# Mutating a minibinder against an HNH nuclease domain

The binder covered a surface of an HNH nuclease domain-containing protein that ran from an exposed strand near the N-terminus, across an aromatic patch, to a loop rich in aspartate and histidine. The 70-residue minibinder laid a short strand along the target's strand and set helices against the rest.

Target sequence: MSNDLRSVSIEWKEHPVFTNYLIQNGGLVKNKKTGKILKTRYDKGGRERVNLSQNGLYKTVYVYRLVAETYIPNPNNYNTVHHLDHDKTNNAWYNLEWCDFSTNLLYEKKGLS

Starting binder: QKETLSVLDLMLRAFRRYFSDFSDEEIAAILEENPEDFKKGPLSEEEVRRYYRRVLRRLRAAKAERKKKQ

A model of the two together, with the target as the first chain:
């Protein structure tokens, strides 16, 4: 069991819109210029949020969306992100899927992914 | 930056909470059902994501089957 040699890299990539920030595939957010990992807050539903600044504007954004926008292809331009394990604190790329709103409601009602 | 994670440890950690009626050995057995699908060593982000989805599906099916046998 513990002899499994499969591994995956911790990655940092520039966000496609908030280009002053690097997004980690596991869910950390870093200011590209300062190197500082940003402090986050959880909303009442357990979703992690972070405040970003770009072009003099401040925006509060969900970490899971930053991860999905950076790491997960969205060819169908879906607007909703589903957490596959139903744990809204798990922002890792492997746990996220783009989906439409009605599919996301179905997942929440039936516990499907 | 060369930080890496064990995929087995990552998957056990991710699934233990939802599948607490499965032992680590049982989860690991499902992880190893199709070893030919993944190379030994570094996996891409997409390969890990695909693997996670398949194991999650298999664990949910196994859990449902256990419920039927009760």
């Amino acid at each position: 069991m513990s002899n499994d040699l499969r591994s995956v890299s911790i990655e940092w990539k520039e966000h496609p819109v908030f280009t002053n920030y690097l997004i980690q595939n596991g869910g950390l957010v870093k200011n590209k210029k300062t190197g500082k990992i940003l402090k986050t807050r959880y909303d009442k539903g357990g979703r992690e949020r972070v405040n970003l600044s770009q072009n003099g504007l401040y925006k509060t954004v969900y970490v899971y969306r930053l991860v999905a926008e950076t790491y997960i292809p969205n060819p169908n331009n879906y607007n909703t992100v589903h957490h596959l394990d139903h744990d809204k604190t798990n922002n890792a790329w492997y746990n996220l899927e783009w989906c439409d709103f009605s599919t996301n409601l179905l997942y929440e009602k039936k516990g499907l992914s | 930056q060369k930080e890496t994670l064990s995929v087995l440890d990552l998957m056990l950690r991710a699934f233990r909470r939802y599948f607490s009626d499965f032992s680590d050995e049982e989860i690991a057995a499902i992880l190893e059902e199709n070893p030919e699908d993944f190379k030994k060593g570094p996996l891409s982000e997409e390969e890990v994501r695909r693997y996670y989805r398949r194991v999650l599906r298999r664990l949910r099916a196994a859990k449902a089957e256990r419920k039927k046998k009760q």

All structures and outcomes here are computed predictions, with no affinity measurements behind them. Each mutant was made from the best design so far and compared with it.

1. A14F replaced a first-helix alanine that rested on the target's Y94. Predicted affinity fell sharply, and the mutant could not be placed reliably. A phenyl ring was probably too bulky for this spot.

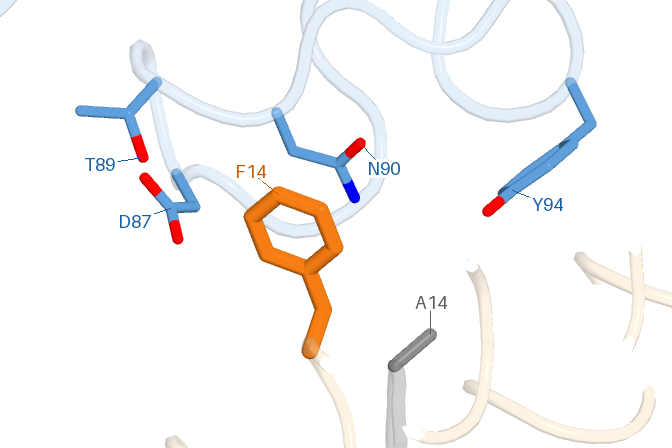
A14F near target D87, N90 and Y94, with the old side chain gray, the new one orange and target residues blue. Each close-up shows one of several predicted models, with close polar atoms joined by dashes; some don't hold up in repeat predictions, and the text doesn't count them.

2. R49E reversed the charge of a third-helix arginine that lay against target I72, W93 and Y94 and hydrogen-bonded to the L96 backbone. The predicted effect was negative, and the binding geometry became uncertain. Glutamate cannot donate that bond and may have been repelled by the target's E97.

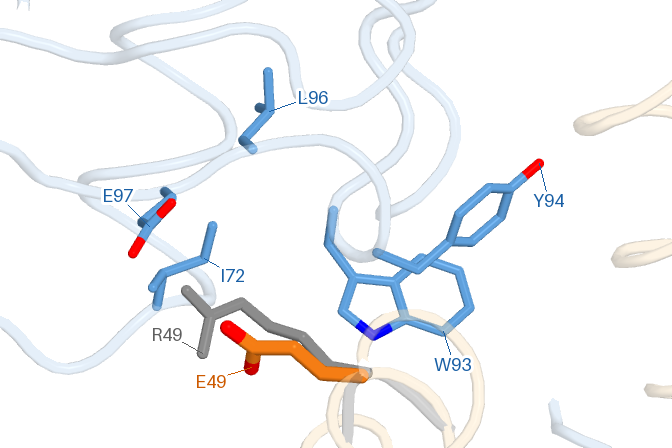
R49E with target I72, W93, Y94, L96 and E97.

3. L56M changed a third-helix leucine that touched target L84. The mutant was predicted to bind far more weakly, with no dependable placement. Methionine is also hydrophobic, so leucine's compact, branched shape may have mattered.

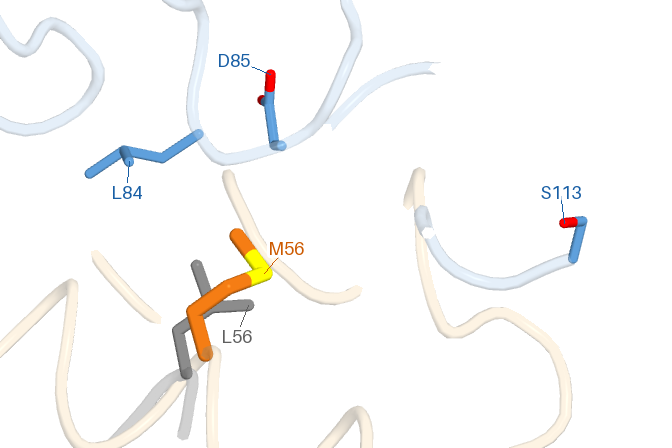
L56M beside target L84, D85 and S113.

4. T4L altered a threonine in the binder's strand that only grazed target S7, V8 and S9. By the model, binding became less likely, and no clear arrangement emerged. Such faint contacts do not explain the loss, though threonine generally suits strands better than leucine.

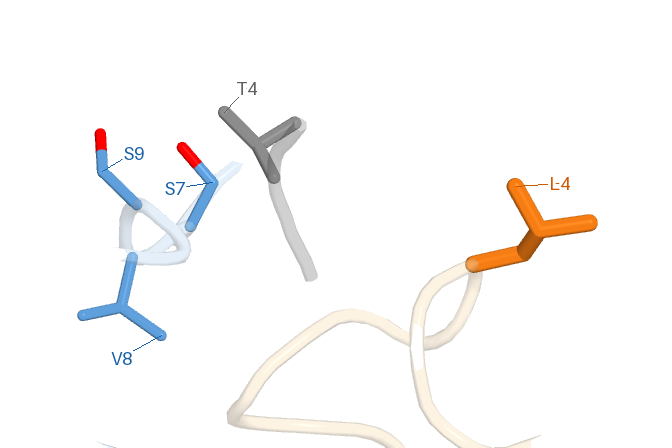
T4L alongside target S7, V8 and S9.

5. Y52F removed the hydroxyl from a third-helix tyrosine that nestled against target L84, Y94 and N95 and hydrogen-bonded to N95. Predicted affinity dropped steeply, leaving no trustworthy model of the complex. The ring alone seemed insufficient at this partly polar site.

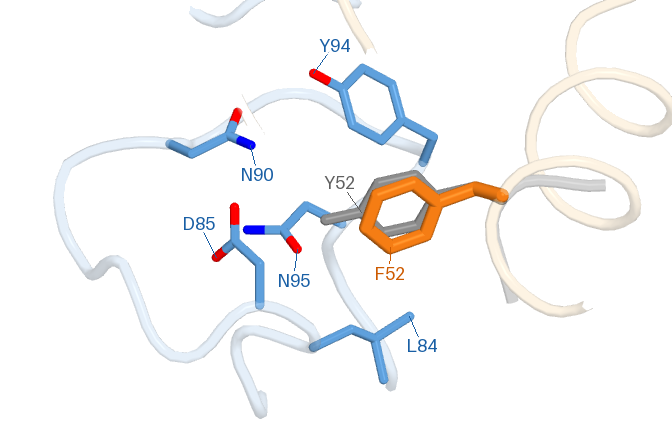
Y52F among target L84, D85, N90, Y94 and N95.

6. P35M replaced a second-helix proline that had no lasting contact with the target. The predicted effect was strongly positive, and this mutant became the best design so far. M35 lay against target R6, and the backbones of binder M35 and F38 both hydrogen-bonded to that arginine. Elsewhere, binder M11 reached target Y94, binder Y52 switched its hydrogen bond from target N95 to D85, and binder R60 lost its bond to target H86. A better grip on R6 probably drove the gain.

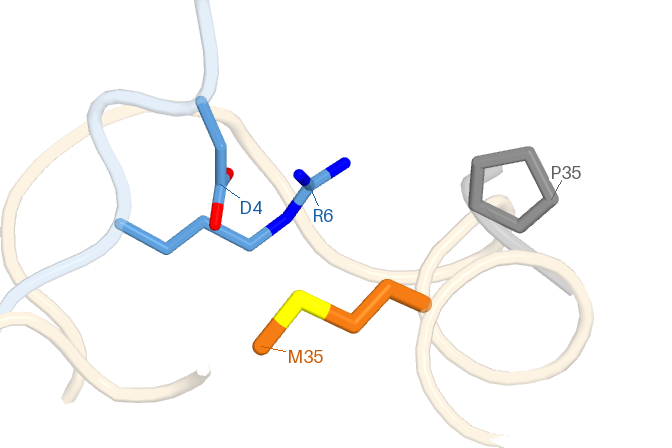
P35M near target D4 and R6.

7. L5E put a charge in the binder's strand, where leucine covered target I10 and paired its backbone with V8. The mutant was much less likely to bind, by the model. The binder shifted, E5 scarcely reached I10, and backbone bonds to target R6, V8 and I10 disappeared. Losing a well-fitted hydrophobic contact probably loosened the strand pairing.

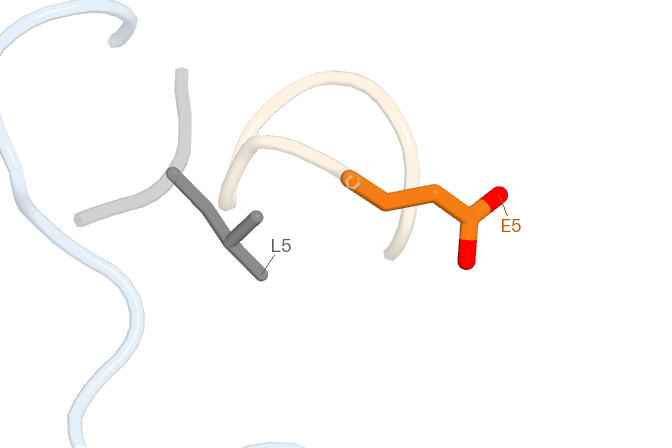
L5E in the binder's strand.

8. Y18F took the hydroxyl off a first-helix tyrosine lying against target D87. Predicted affinity was essentially unchanged, and the tyrosine stayed. F18 leaned on target D85 instead, while binder Y52 and L56 stopped packing there. The hydroxyl apparently contributed little in this design.

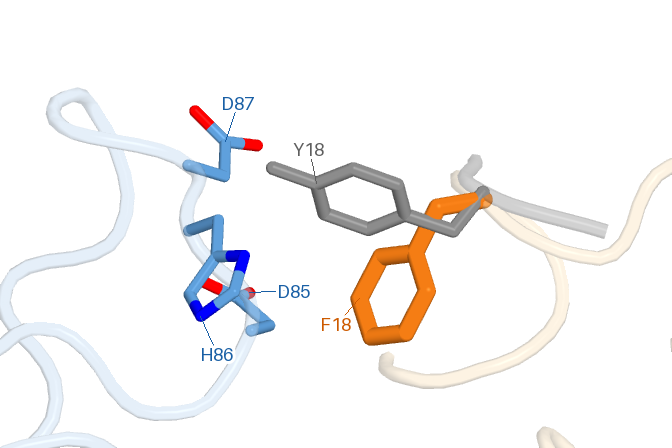
Y18F beside target D85, H86 and D87.

9. A14P introduced proline in place of the first-helix alanine next to target Y94. The predicted effect was strongly negative. P14 only brushed target D85, N90 and Y94. Proline probably strained the helix, and together with A14F this suggested a need for a small, helix-friendly residue.

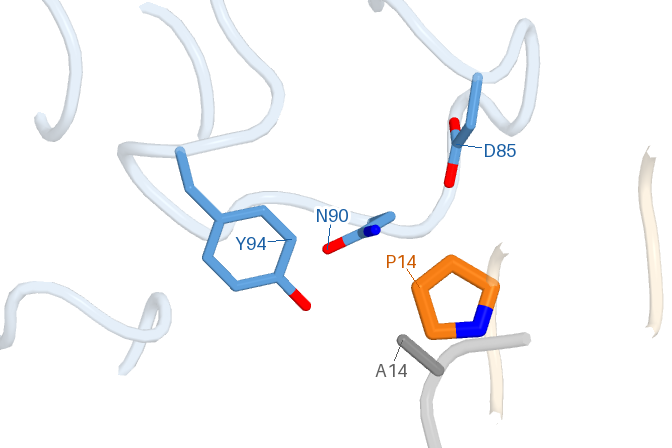
A14P with target D85, N90 and Y94.

10. V48A shortened a third-helix valine that contacted target V8 and W93. The mutant was predicted to bind more tightly and was carried forward, with P35M, as the best design so far. A48 kept only the W93 contact. Binder Y18 gained a hydrogen bond to target D85 and binder R49 reached target L84, although binder E45 lost its bonds to target N25 and W93. The smaller side chain may have let the helix settle more comfortably.

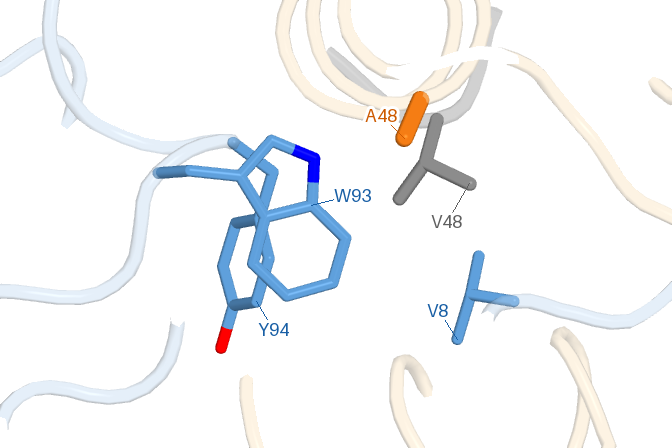
V48A with target V8, W93 and Y94.

11. E45H exchanged a third-helix glutamate that sat against target Y71, I72 and W93. Predicted affinity fell a long way. H45 left Y71 but still touched I72 and W93, and it added hydrogen bonds to the target backbone at W93 and L96. These contacts do not account for the drop, a reminder that extra bonds need not improve a prediction.

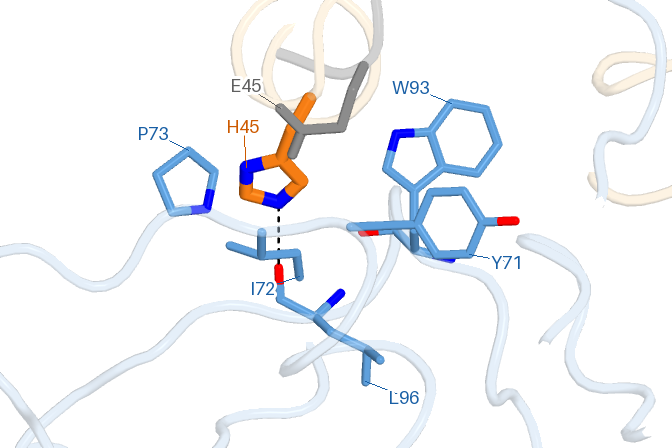
E45H among target Y71, I72, P73, W93 and L96.

12. L56N placed a polar amide where the binder's leucine now covered target L84 and D85. The model made binding far less likely and found no convincing placement. Since methionine had also fared badly, the site seemed to need both leucine's nonpolar surface and its shape.

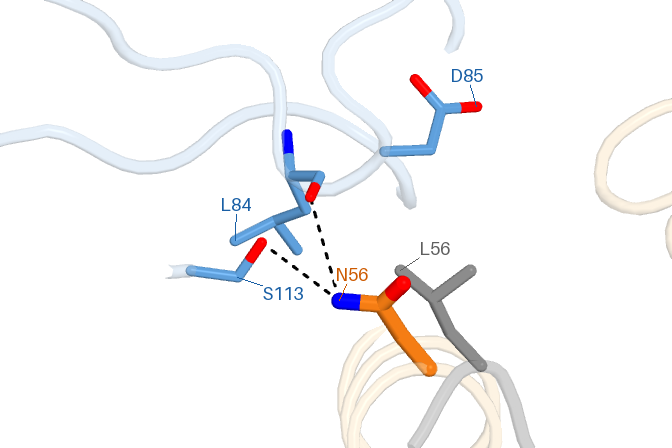
L56N beside target L84, D85 and S113.

13. Q1W enlarged the binder's first residue, which lightly touched target I10, E11 and W12. The mutant was predicted to bind much more weakly. W1 merely skimmed I10, and binder Y18 lost its hold on target D85. The ring found no pocket, but the size of the loss remained unexplained.

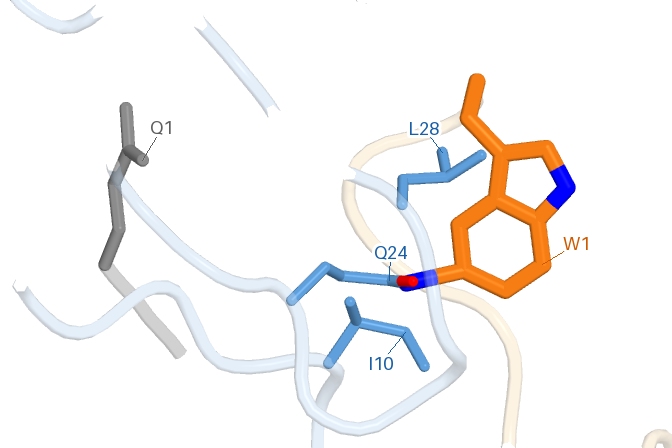
Q1W near target I10, Q24 and L28.

14. Y52H substituted a smaller ring for the binder tyrosine that spanned target L84, D85, Y94 and N95 and hydrogen-bonded to D85. The predicted effect was heavily negative. H52 stayed against Y94 and N95 and bonded to the Y94 backbone, but left L84 and D85. Binder Y18 also lost its bonds to target D85 and D87. Histidine was probably too short to bridge the site.

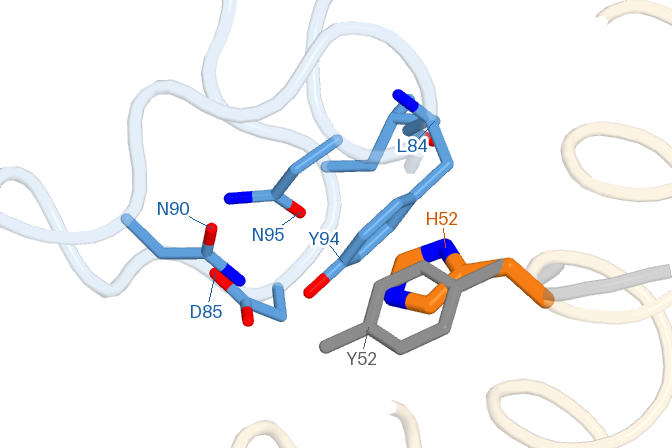
Y52H among target L84, D85, N90, Y94 and N95.

15. L5I swapped in an isomer for the binder leucine that covered target I10 and paired with V8. Predicted affinity declined. I5 preserved both interactions, though binder R49 came away from target L84 and binder Y52 stopped packing against target D85. The local contacts offered no explanation, but a subtly different fit on I10 may have contributed.

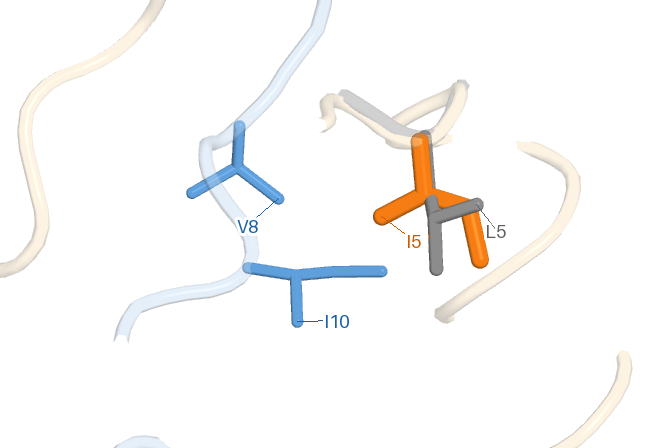
L5I with target V8 and I10.

16. Y52Q put a flexible amide in place of the binder tyrosine that touched target L84, D85, Y94 and N95 and bonded to D85. The mutant was predicted to bind far more weakly, and its position was unresolved. Taken with Y52F and Y52H, this implied that the site needed a full-sized ring and a polar tip together.

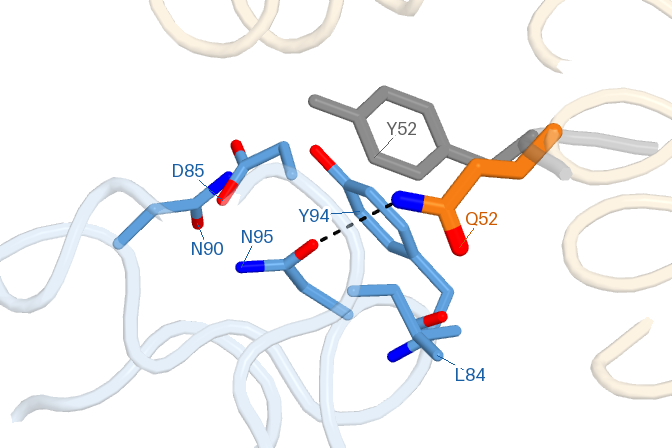
Y52Q among target L84, D85, N90, Y94 and N95.

17. L43F enlarged a binder loop leucine that lay on target R6 and shared a backbone hydrogen bond with S7. Predicted affinity rose, and the mutation was kept. F43 retained both interactions. Farther away, binder R53 reached target S113 and binder R60 bonded to the target's D85 backbone, while binder E45 left target Y71. An aromatic ring may suit the flat, positively charged end of R6 better than leucine does.

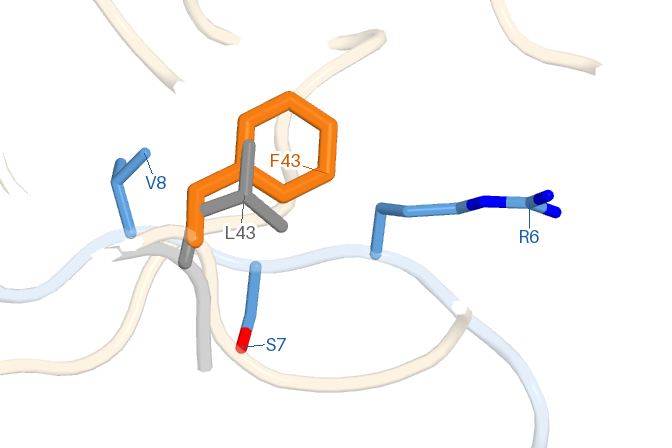
L43F with target R6, S7 and V8.

The best design overall carried P35M, V48A and L43F. It was predicted to bind far more tightly than the starting binder, and its interface was modelled with confidence.

Final binder: QKETLSVLDLMLRAFRRYFSDFSDEEIAAILEENMEDFKKGPFSEEEARRYYRRVLRRLRAAKAERKKKQ

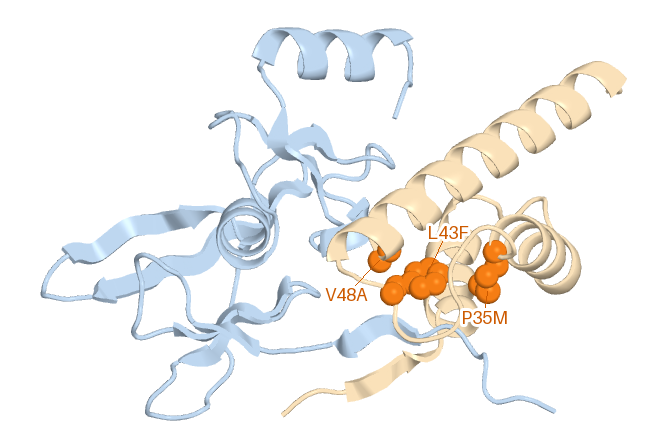
The final complex, with the target pale blue, the binder pale orange and the mutated side chains as orange spheres.

Along the target's N-terminal segment, the predictions favored backbone pairing from binder E3, L5, V7, G41 and F43, with leucine at position 5 covering target I10 and threonine retained at 4. Target R6 was best served by methionine at binder position 35 and phenylalanine at 43.

Over target W93 and Y94, the predictions favored small alanines at binder positions 48 and 14, with arginine at 49 reaching the target's L96 backbone. Around target L84 and D85, they favored tyrosine at binder position 52, for its ring and hydroxyl, and leucine at 56. Position 18 accepted either aromatic residue when tested.

The changes to avoid, by the model, were bulk or proline at binder position 14, negative charge at 5 or 49, histidine at 45 and tryptophan at 1. Even close substitutes at 5, 52 and 56 lowered predicted affinity.